A phenylalanine sits at the edge of a hydrophobic groove in the target, the smooth muscle isoform of myosin light polypeptide 6. Beyond its ring, helices line the groove with leucines and valines, and loops bring charged side chains and backbone groups to the rim.

Target sequence: MCDFTEDQTAEFKEAFQLFDRTGDGKILYSQCGDVMRALGQNPTNAEVLKVLGNPKSDEMNVKVLDFEHFLPMLQTVAKNKDQGTYEDYVEGLRVFDKEGNGTVMGAEIRHVLVTLGEKMTEEEVEMLVAGHEDSNGCINYEELVRMVLNG

Starting binder, a 92-residue minibinder with three helices: SLSEEEIEEIKEKVIEEFYELIERMAPEISVELIEELMEMLGELLSELLAEIAEEEGLSVEDVKEYFLPRFLGFLRFMFLILQMMEERRRHN

Predicted starting complex, target first:
Amino acid sequence: MCDFTEDQTAEFKEAFQLFDRTGDGKILYSQCGDVMRALGQNPTNAEVLKVLGNPKSDEMNVKVLDFEHFLPMLQTVAKNKDQGTYEDYVEGLRVFDKEGNGTVMGAEIRHVLVTLGEKMTEEEVEMLVAGHEDSNGCINYEELVRMVLNG
Amino acid sequence: SLSEEEIEEIKEKVIEEFYELIERMAPEISVELIEELMEMLGELLSELLAEIAEEEGLSVEDVKEYFLPRFLGFLRFMFLILQMMEERRRHN
Repeated sequence: MCDFTEDQTAEFKEAFQLFDRTGDGKILYSQCGDVMRALGQNPTNAEVLKVLGNPKSDEMNVKVLDFEHFLPMLQTVAKNKDQGTYEDYVEGLRVFDKEGNGTVMGAEIRHVLVTLGEKMTEEEVEMLVAGHEDSNGCINYEELVRMVLNG
Repeated sequence: SLSEEEIEEIKEKVIEEFYELIERMAPEISVELIEELMEMLGELLSELLAEIAEEEGLSVEDVKEYFLPRFLGFLRFMFLILQMMEERRRHN
């Protein structure tokens, strides 16, 4: 989870308060995206709706939220910026698919994970990889990405 | 074709973005592991760029626009796996 410092949190609260027109410590749901953008995030309208819990359109100018609830939503948007999507991951693995057949060598994945992962044992890497290798030692990387994202 | 200077420029850019990714996604990671990751990334990237440099018609701009974001996507996926496995250990 993305950790904000006390100084950052105070700065965010000051900006949040600028949007609080009634002075009651709350903003409208319809203001949420504007506040996040004022704080340097660039969420889409769909992302904003998702973190608000997919409210109905008639709730957007009625429901309010305070800073205590806004801050975790901002953290979620900031963290999602750093995470990739299914497409990002598949396109990344495609760099290693020289034959263009939808697979990568399992040995390459093992090597990277064992090298990167001071915290992964070779047994853990084998549990992840061996279940998805075919008889040629190749892994369908779309399948691997789906498994990791579901898991 | 890519010169050695152009290859080094691309490597430095990728390493810089990877370091920034580590700081945002795994700030608790040890300095020793960061150094190990940077060394491995440099080796892996050198191997991949050498293969790409054999391809004709690629400019530095083509590599930056096509390869760099995809390589970073690969690295993000590796970090996701590492975080998932760490969570499994702690949860059990």

All structures and binding outcomes here came from computation, not from experiment. In the starting design, binder helix 3 laid F74, F77, M78 and I81 along the groove, with F74 against that phenylalanine, target F96. Helix 2 ran alongside, and helix 1 reached target D82. Each mutant was compared with the parent sequence, meaning the best design up to that point. Target residues are labelled as such, and all others belong to the binder.

R88S left the design about as likely to bind, by the model. R88, near the end of helix 3, had only grazed target G151, and serine made no lasting contact, so there was apparently little to lose. The change was not kept.

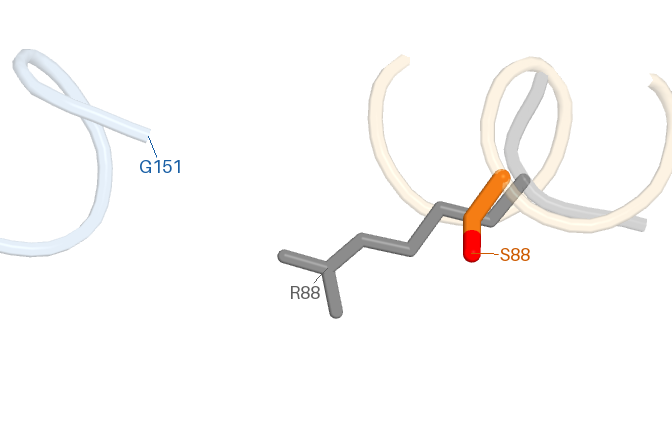
R88S near target G151, with the old side chain in gray, the new one in orange and target residues in blue. Each close-up shows one of several predicted models, with close polar atoms joined by dashes; only those that persist from model to model count as bonds in the text.

M78V+E86D performed on a par with the parent sequence in silico and was set aside. In the groove, valine kept methionine's contacts with target V112 and L116 but no longer reached target L113. Position 86 stayed clear of the target with either acid. A smaller hydrophobic side chain seemed adequate at 78.

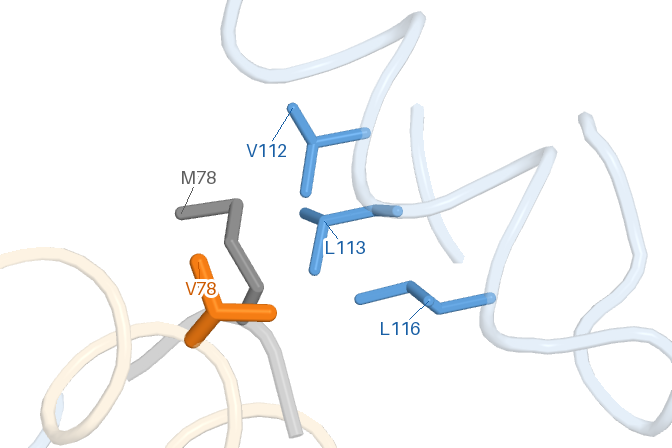
M78V beside target V112, L113 and L116.

L37I+F77W+L80V was inferior by the score. On helix 2, I37 only brushed target L116, where leucine had rested. W77 hydrogen-bonded to the backbone of target L144 and traded target V145 for L113, while V80 traded target Y89 for Q83. Nearby, I81 lost target L128 and M84 lost target V148. The larger ring may have disturbed the seating of helix 3, though the three effects could not be separated.

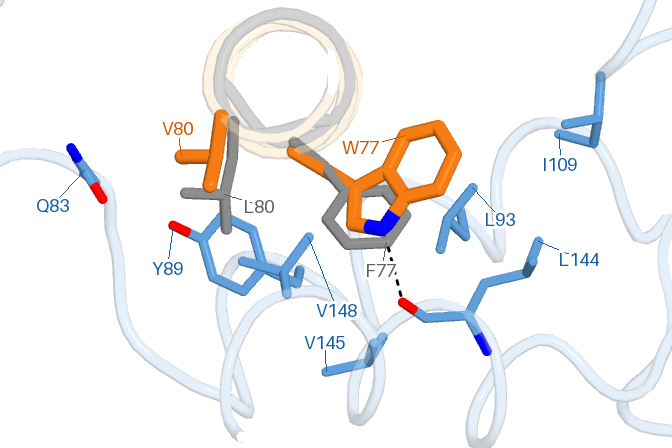
F77W and L80V among target Q83, Y89, L93, L144, V145 and V148.

E51K made no clear difference to the score and was not kept. Reversing this helix 2 charge removed a salt bridge with target K98 and supplied nothing in its place. The bridge probably contributed little, as is common for ion pairs exposed to water.

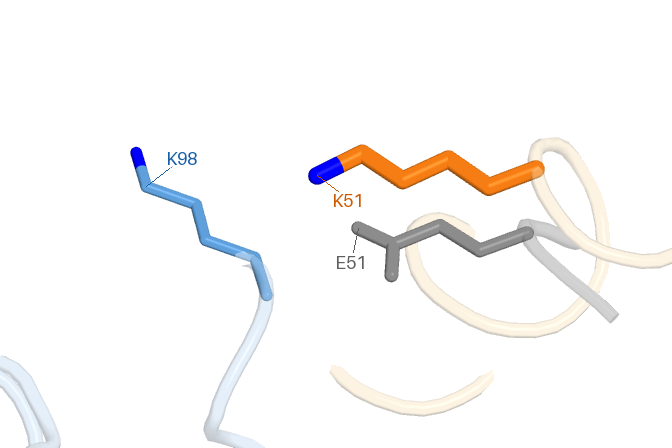
E51K near target K98.

R70Y+F74E+M85R was far less likely to bind, by the model, and could not be placed reliably on the target. In the parent sequence, R70 had formed a salt bridge with target E91, F74 had nestled among target G92, L93, F96 and V112, and M85 had met target M120 and E124. Burying a carboxylate in the pocket around 74 was a plausible cause, but the other changes may have shared in it.

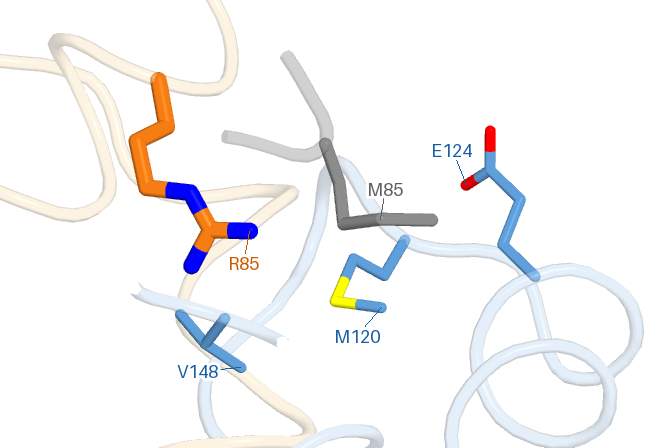
M85R, with the mutant laid onto the earlier design's pose, near target M120, E124 and V148.

L33V+F71L+M84Q outperformed the parent sequence in silico and replaced it. Q84 stayed against target V148 and added a hydrogen bond to its backbone. L71 lightly touched target V95 and F96, where phenylalanine had made no stable contact, and V33 kept leucine's contact with target E118. Elsewhere on helix 2, E36 gained target T115 and M40 gained target V112. Any of the three changes could have supplied the benefit.

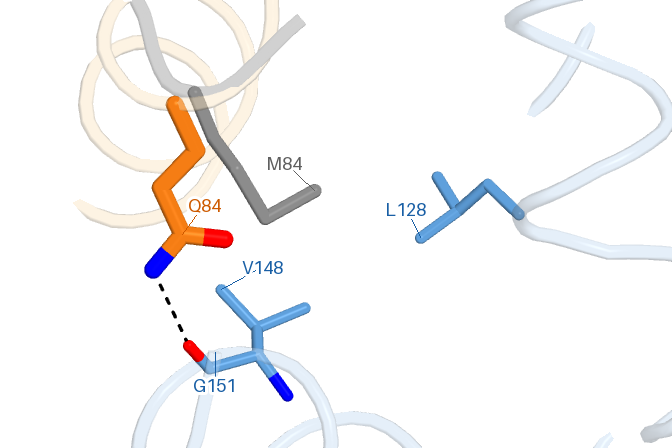
M84Q beside target L128, V148 and G151.

With V33R+M85W, the design was superior by the score, and both changes were carried forward. R33, on helix 2, still lay against target E118 and now hydrogen-bonded to the backbone of target T115. W85, late in helix 3, covered target K119 as well as M120 and E124. A long hydrogen-bond donor and a broad ring both seemed suited to this rim, although their shares were unresolved.

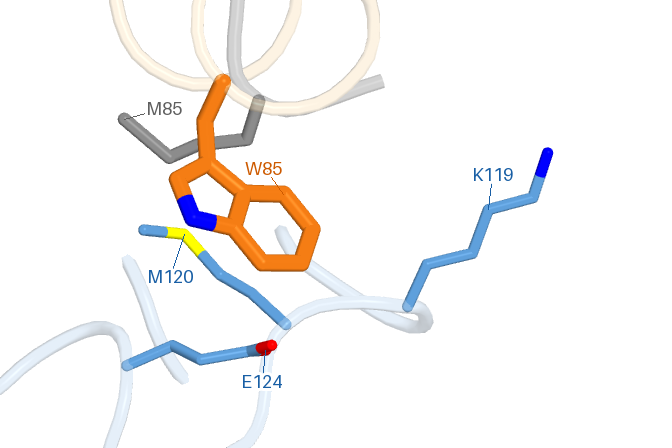
M85W beside target K119, M120 and E124.

F74R+F77M underperformed severely in silico, leaving no trustworthy bound structure. It removed both central rings: F74 from its pocket beside target F96, and F77 from among target Y89, L93, L144, V145 and V148. Arginine would be costly to bury here, and methionine may have filled the second pocket less well.

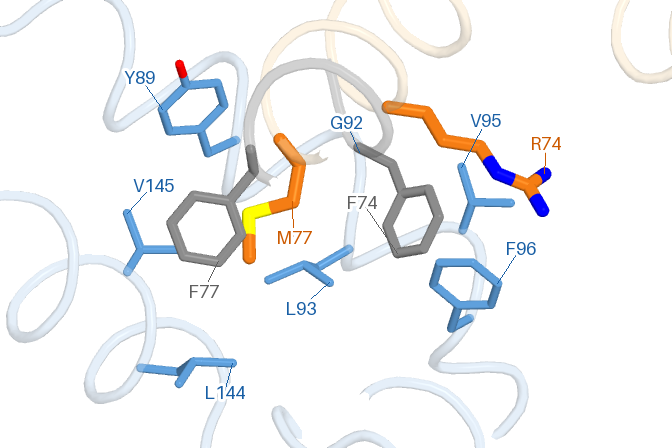
F74R and F77M among target Y89, G92, L93, F96, L144 and V145.

By the model, E51W+F74D was much less likely to bind, and its position on the target was uncertain. Losing the salt bridge to target K98 had been tolerated in E51K, so suspicion fell mainly on the short, charged aspartate in a nonpolar pocket. A penalty from the bulk of W51 could not be excluded.

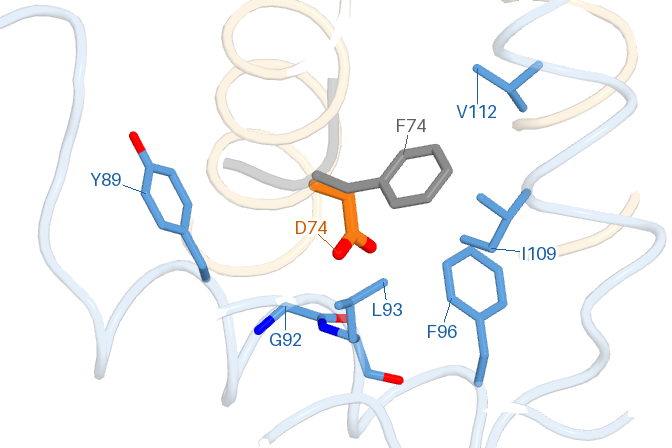
F74D among target Y89, G92, L93, F96, I109 and V112.

L44Y+Q84M scored about level with the parent sequence, which was retained. On helix 2, Y44 kept leucine's contact with target F96, reached target K98 and hydrogen-bonded to the backbone of target V95. M84 still touched target V148 but gave up the backbone hydrogen bond. Either a gain offset a loss, or neither bond mattered much.

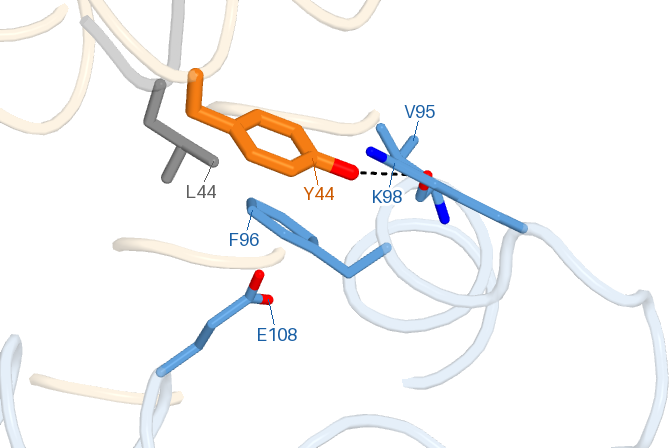
L44Y beside target V95, F96, K98 and E108.

R33L was far inferior by the score. Arginine had bonded to the backbone of target T115 and leaned on target E118, whereas leucine held neither. Other contacts went too, including E36 with target T115 and M78 with target I109. This single change showed that the arginine mattered in this parent sequence, probably because its reach and donor groups tethered helix 2 to the rim.

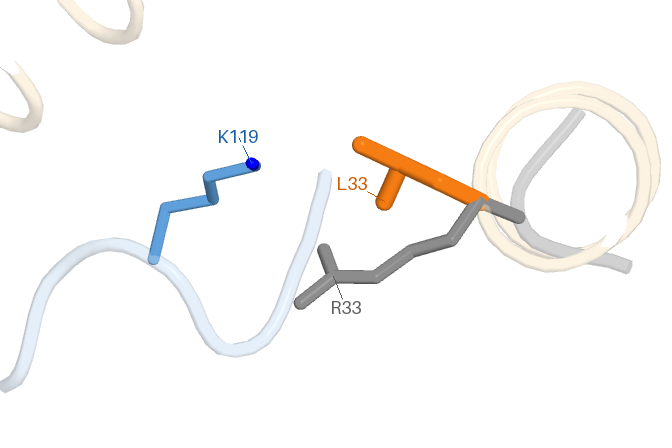
R33L near target K119, with the old binder laid onto the new pose.

G73A left performance in silico essentially unchanged and was not adopted. The helix 3 glycine had skimmed target D88 and Y89. Alanine settled against target D88, while L21 lost target D82. There was evidently room for a methyl group but no net reward.

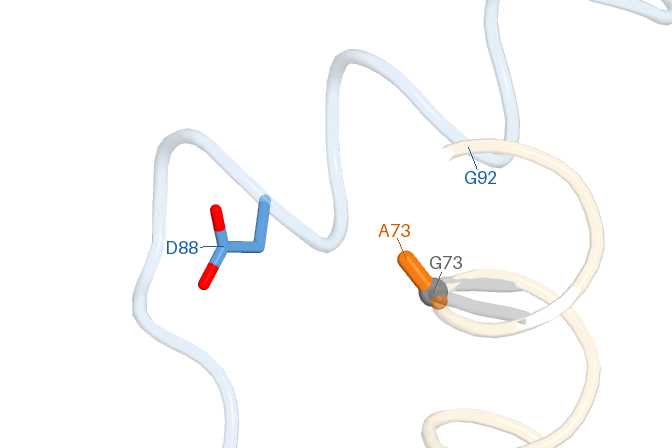
G73A beside target D88 and G92.

R33V+E51D+M78T underperformed the parent sequence in silico. V33 touched target E118 but could not bond to target T115, and the shorter D51 lost target K98. Where methionine had met target I109, V112 and L113, threonine made only glancing contact with target V112 and L116. The missing arginine and a small polar residue in the groove were the likelier causes.

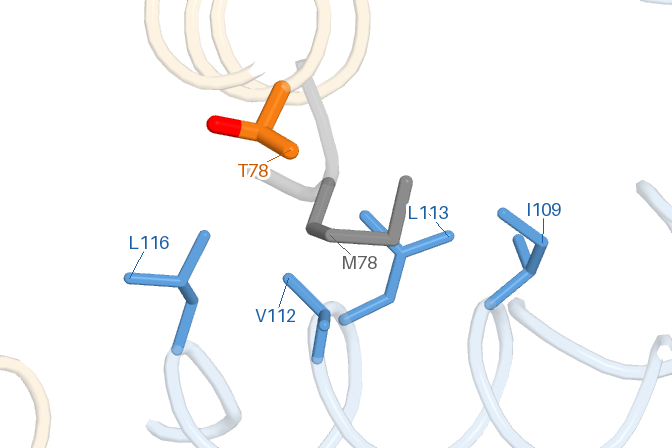
M78T among target I109, V112, L113 and L116.

L37S made the design far more likely to bind, by the model, and this mutant became the parent sequence. Leucine on helix 2 had rested against target T115 and L116. Serine kept the latter contact and hydrogen-bonded to the backbone of target G117. That glycine also gained a hydrogen bond from R33 and a contact from I29. The small hydroxyl side chain probably let the binder fit the loop more closely, outweighing a few lost contacts and the approach of R33 to the like-charged target K119.

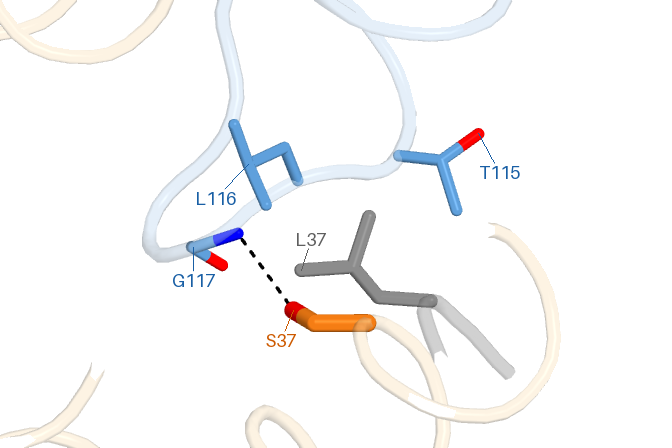
L37S beside target T115, L116 and G117.

S37L+L44V+E51K was inferior by a wide margin in the score. L37 lay against target V112 and L116, and the links to target G117 from positions 29, 33 and 37 all vanished. V44 kept target F96 but lost target E108, and K51 lost the salt bridge to target K98. Given the earlier single changes at 37 and 51, removing the serine was the likeliest explanation.

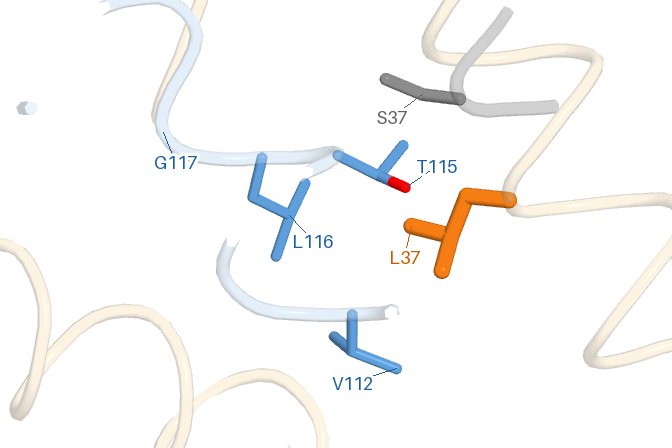
S37L beside target V112, T115, L116 and G117.

In silico, F74Q+F79E underperformed badly and yielded no dependable complex. F74 had filled the pocket by target F96, and F79 had lain against target L116. Glutamine is neutral, so polarity or the loss of the ring may have been damaging even without a charge, though the new acid at 79 clouded that reading.

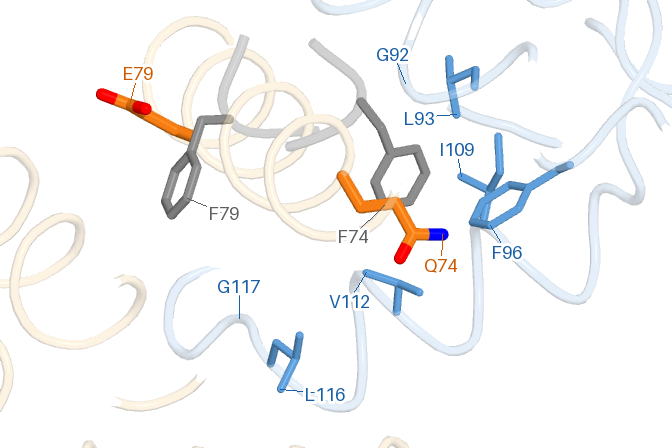
F74Q and F79E with target G92, L93, F96, V112, L116 and G117.

F77Y was far less likely to bind, by the model. Tyrosine retained most of phenylalanine's neighbours and added hydrogen bonds to the backbone of target L144 and V145. Across the interface, however, R33 lost its bonds to target T115 and G117. Accommodating the hydroxyl may have nudged the binder out of register, and burying it may have cost more than its bonds repaid.

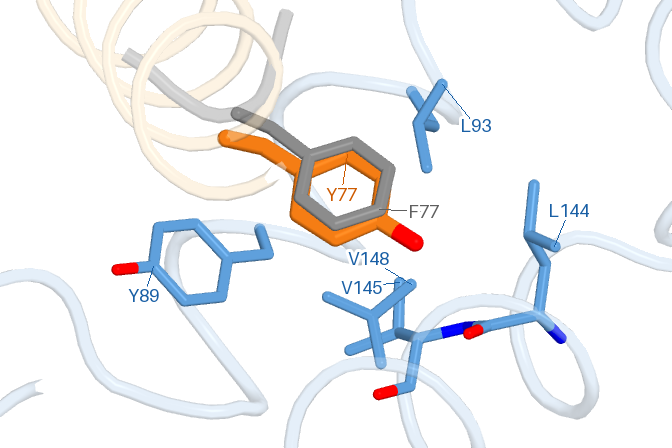
F77Y among target Y89, L93, L144, V145 and V148.

R76F proved greatly inferior by the score. The helix 3 arginine had lain along target D82 and hydrogen-bonded to its backbone. Phenylalanine met target Y89 instead and the binder shifted, with contacts lost between R24 and target D82, I29 and target G117, and R33 and target T115. R76 therefore appeared to help set the orientation of the whole binder.

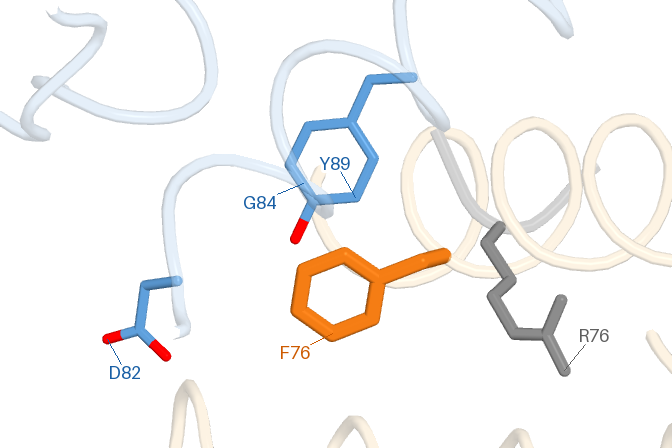
R76F near target D82, G84 and Y89.

The best design overall was the L37S mutant, which differed from the start by L33R+L37S+F71L+M84Q+M85W. It was far superior to the start by the score, and its interface was predicted with confidence.

Final sequence: SLSEEEIEEIKEKVIEEFYELIERMAPEISVERIEESMEMLGELLSELLAEIAEEEGLSVEDVKEYFLPRLLGFLRFMFLILQQWEERRRHN

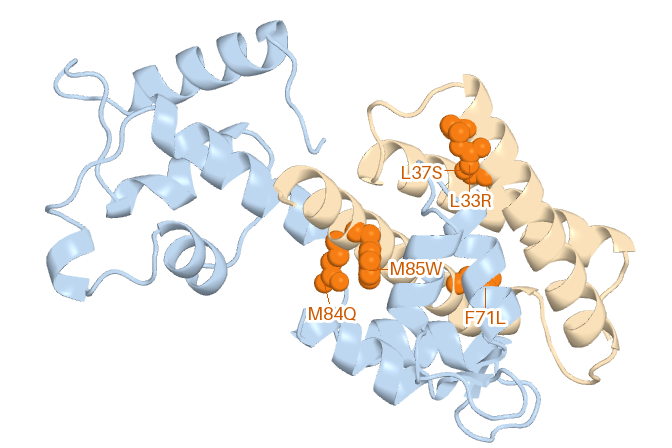
The whole final complex, with the target in pale blue, the binder in pale orange and side chains that differ from the start as orange spheres.

The predictions favored a hydrophobic helix in the groove, held at both rims by hydrogen bonds to the target backbone. Phenylalanine was preferred at 74, beside target F96, and at 77, between target Y89 and V145, supported by nonpolar residues at 78, 80, 81 and 82. At one rim the model favored arginine at 33 and a small serine at 37, facing target T115 to G117. At the other it favored arginine at 76, facing target D82. L71, Q84 and W85 came with improvements, but none was tested alone.

Positions 51 and 88 were forgiving, and alanine at 73 and valine at 78 were tolerated. The predictions argued against leucine at 33 or 37, phenylalanine at 76, and tyrosine or probably tryptophan at 77, even when those rings added hydrogen bonds. They also argued against charged or polar residues at 74: although these were always tried with other changes, every mutant carrying one lost its reliable fit to the target.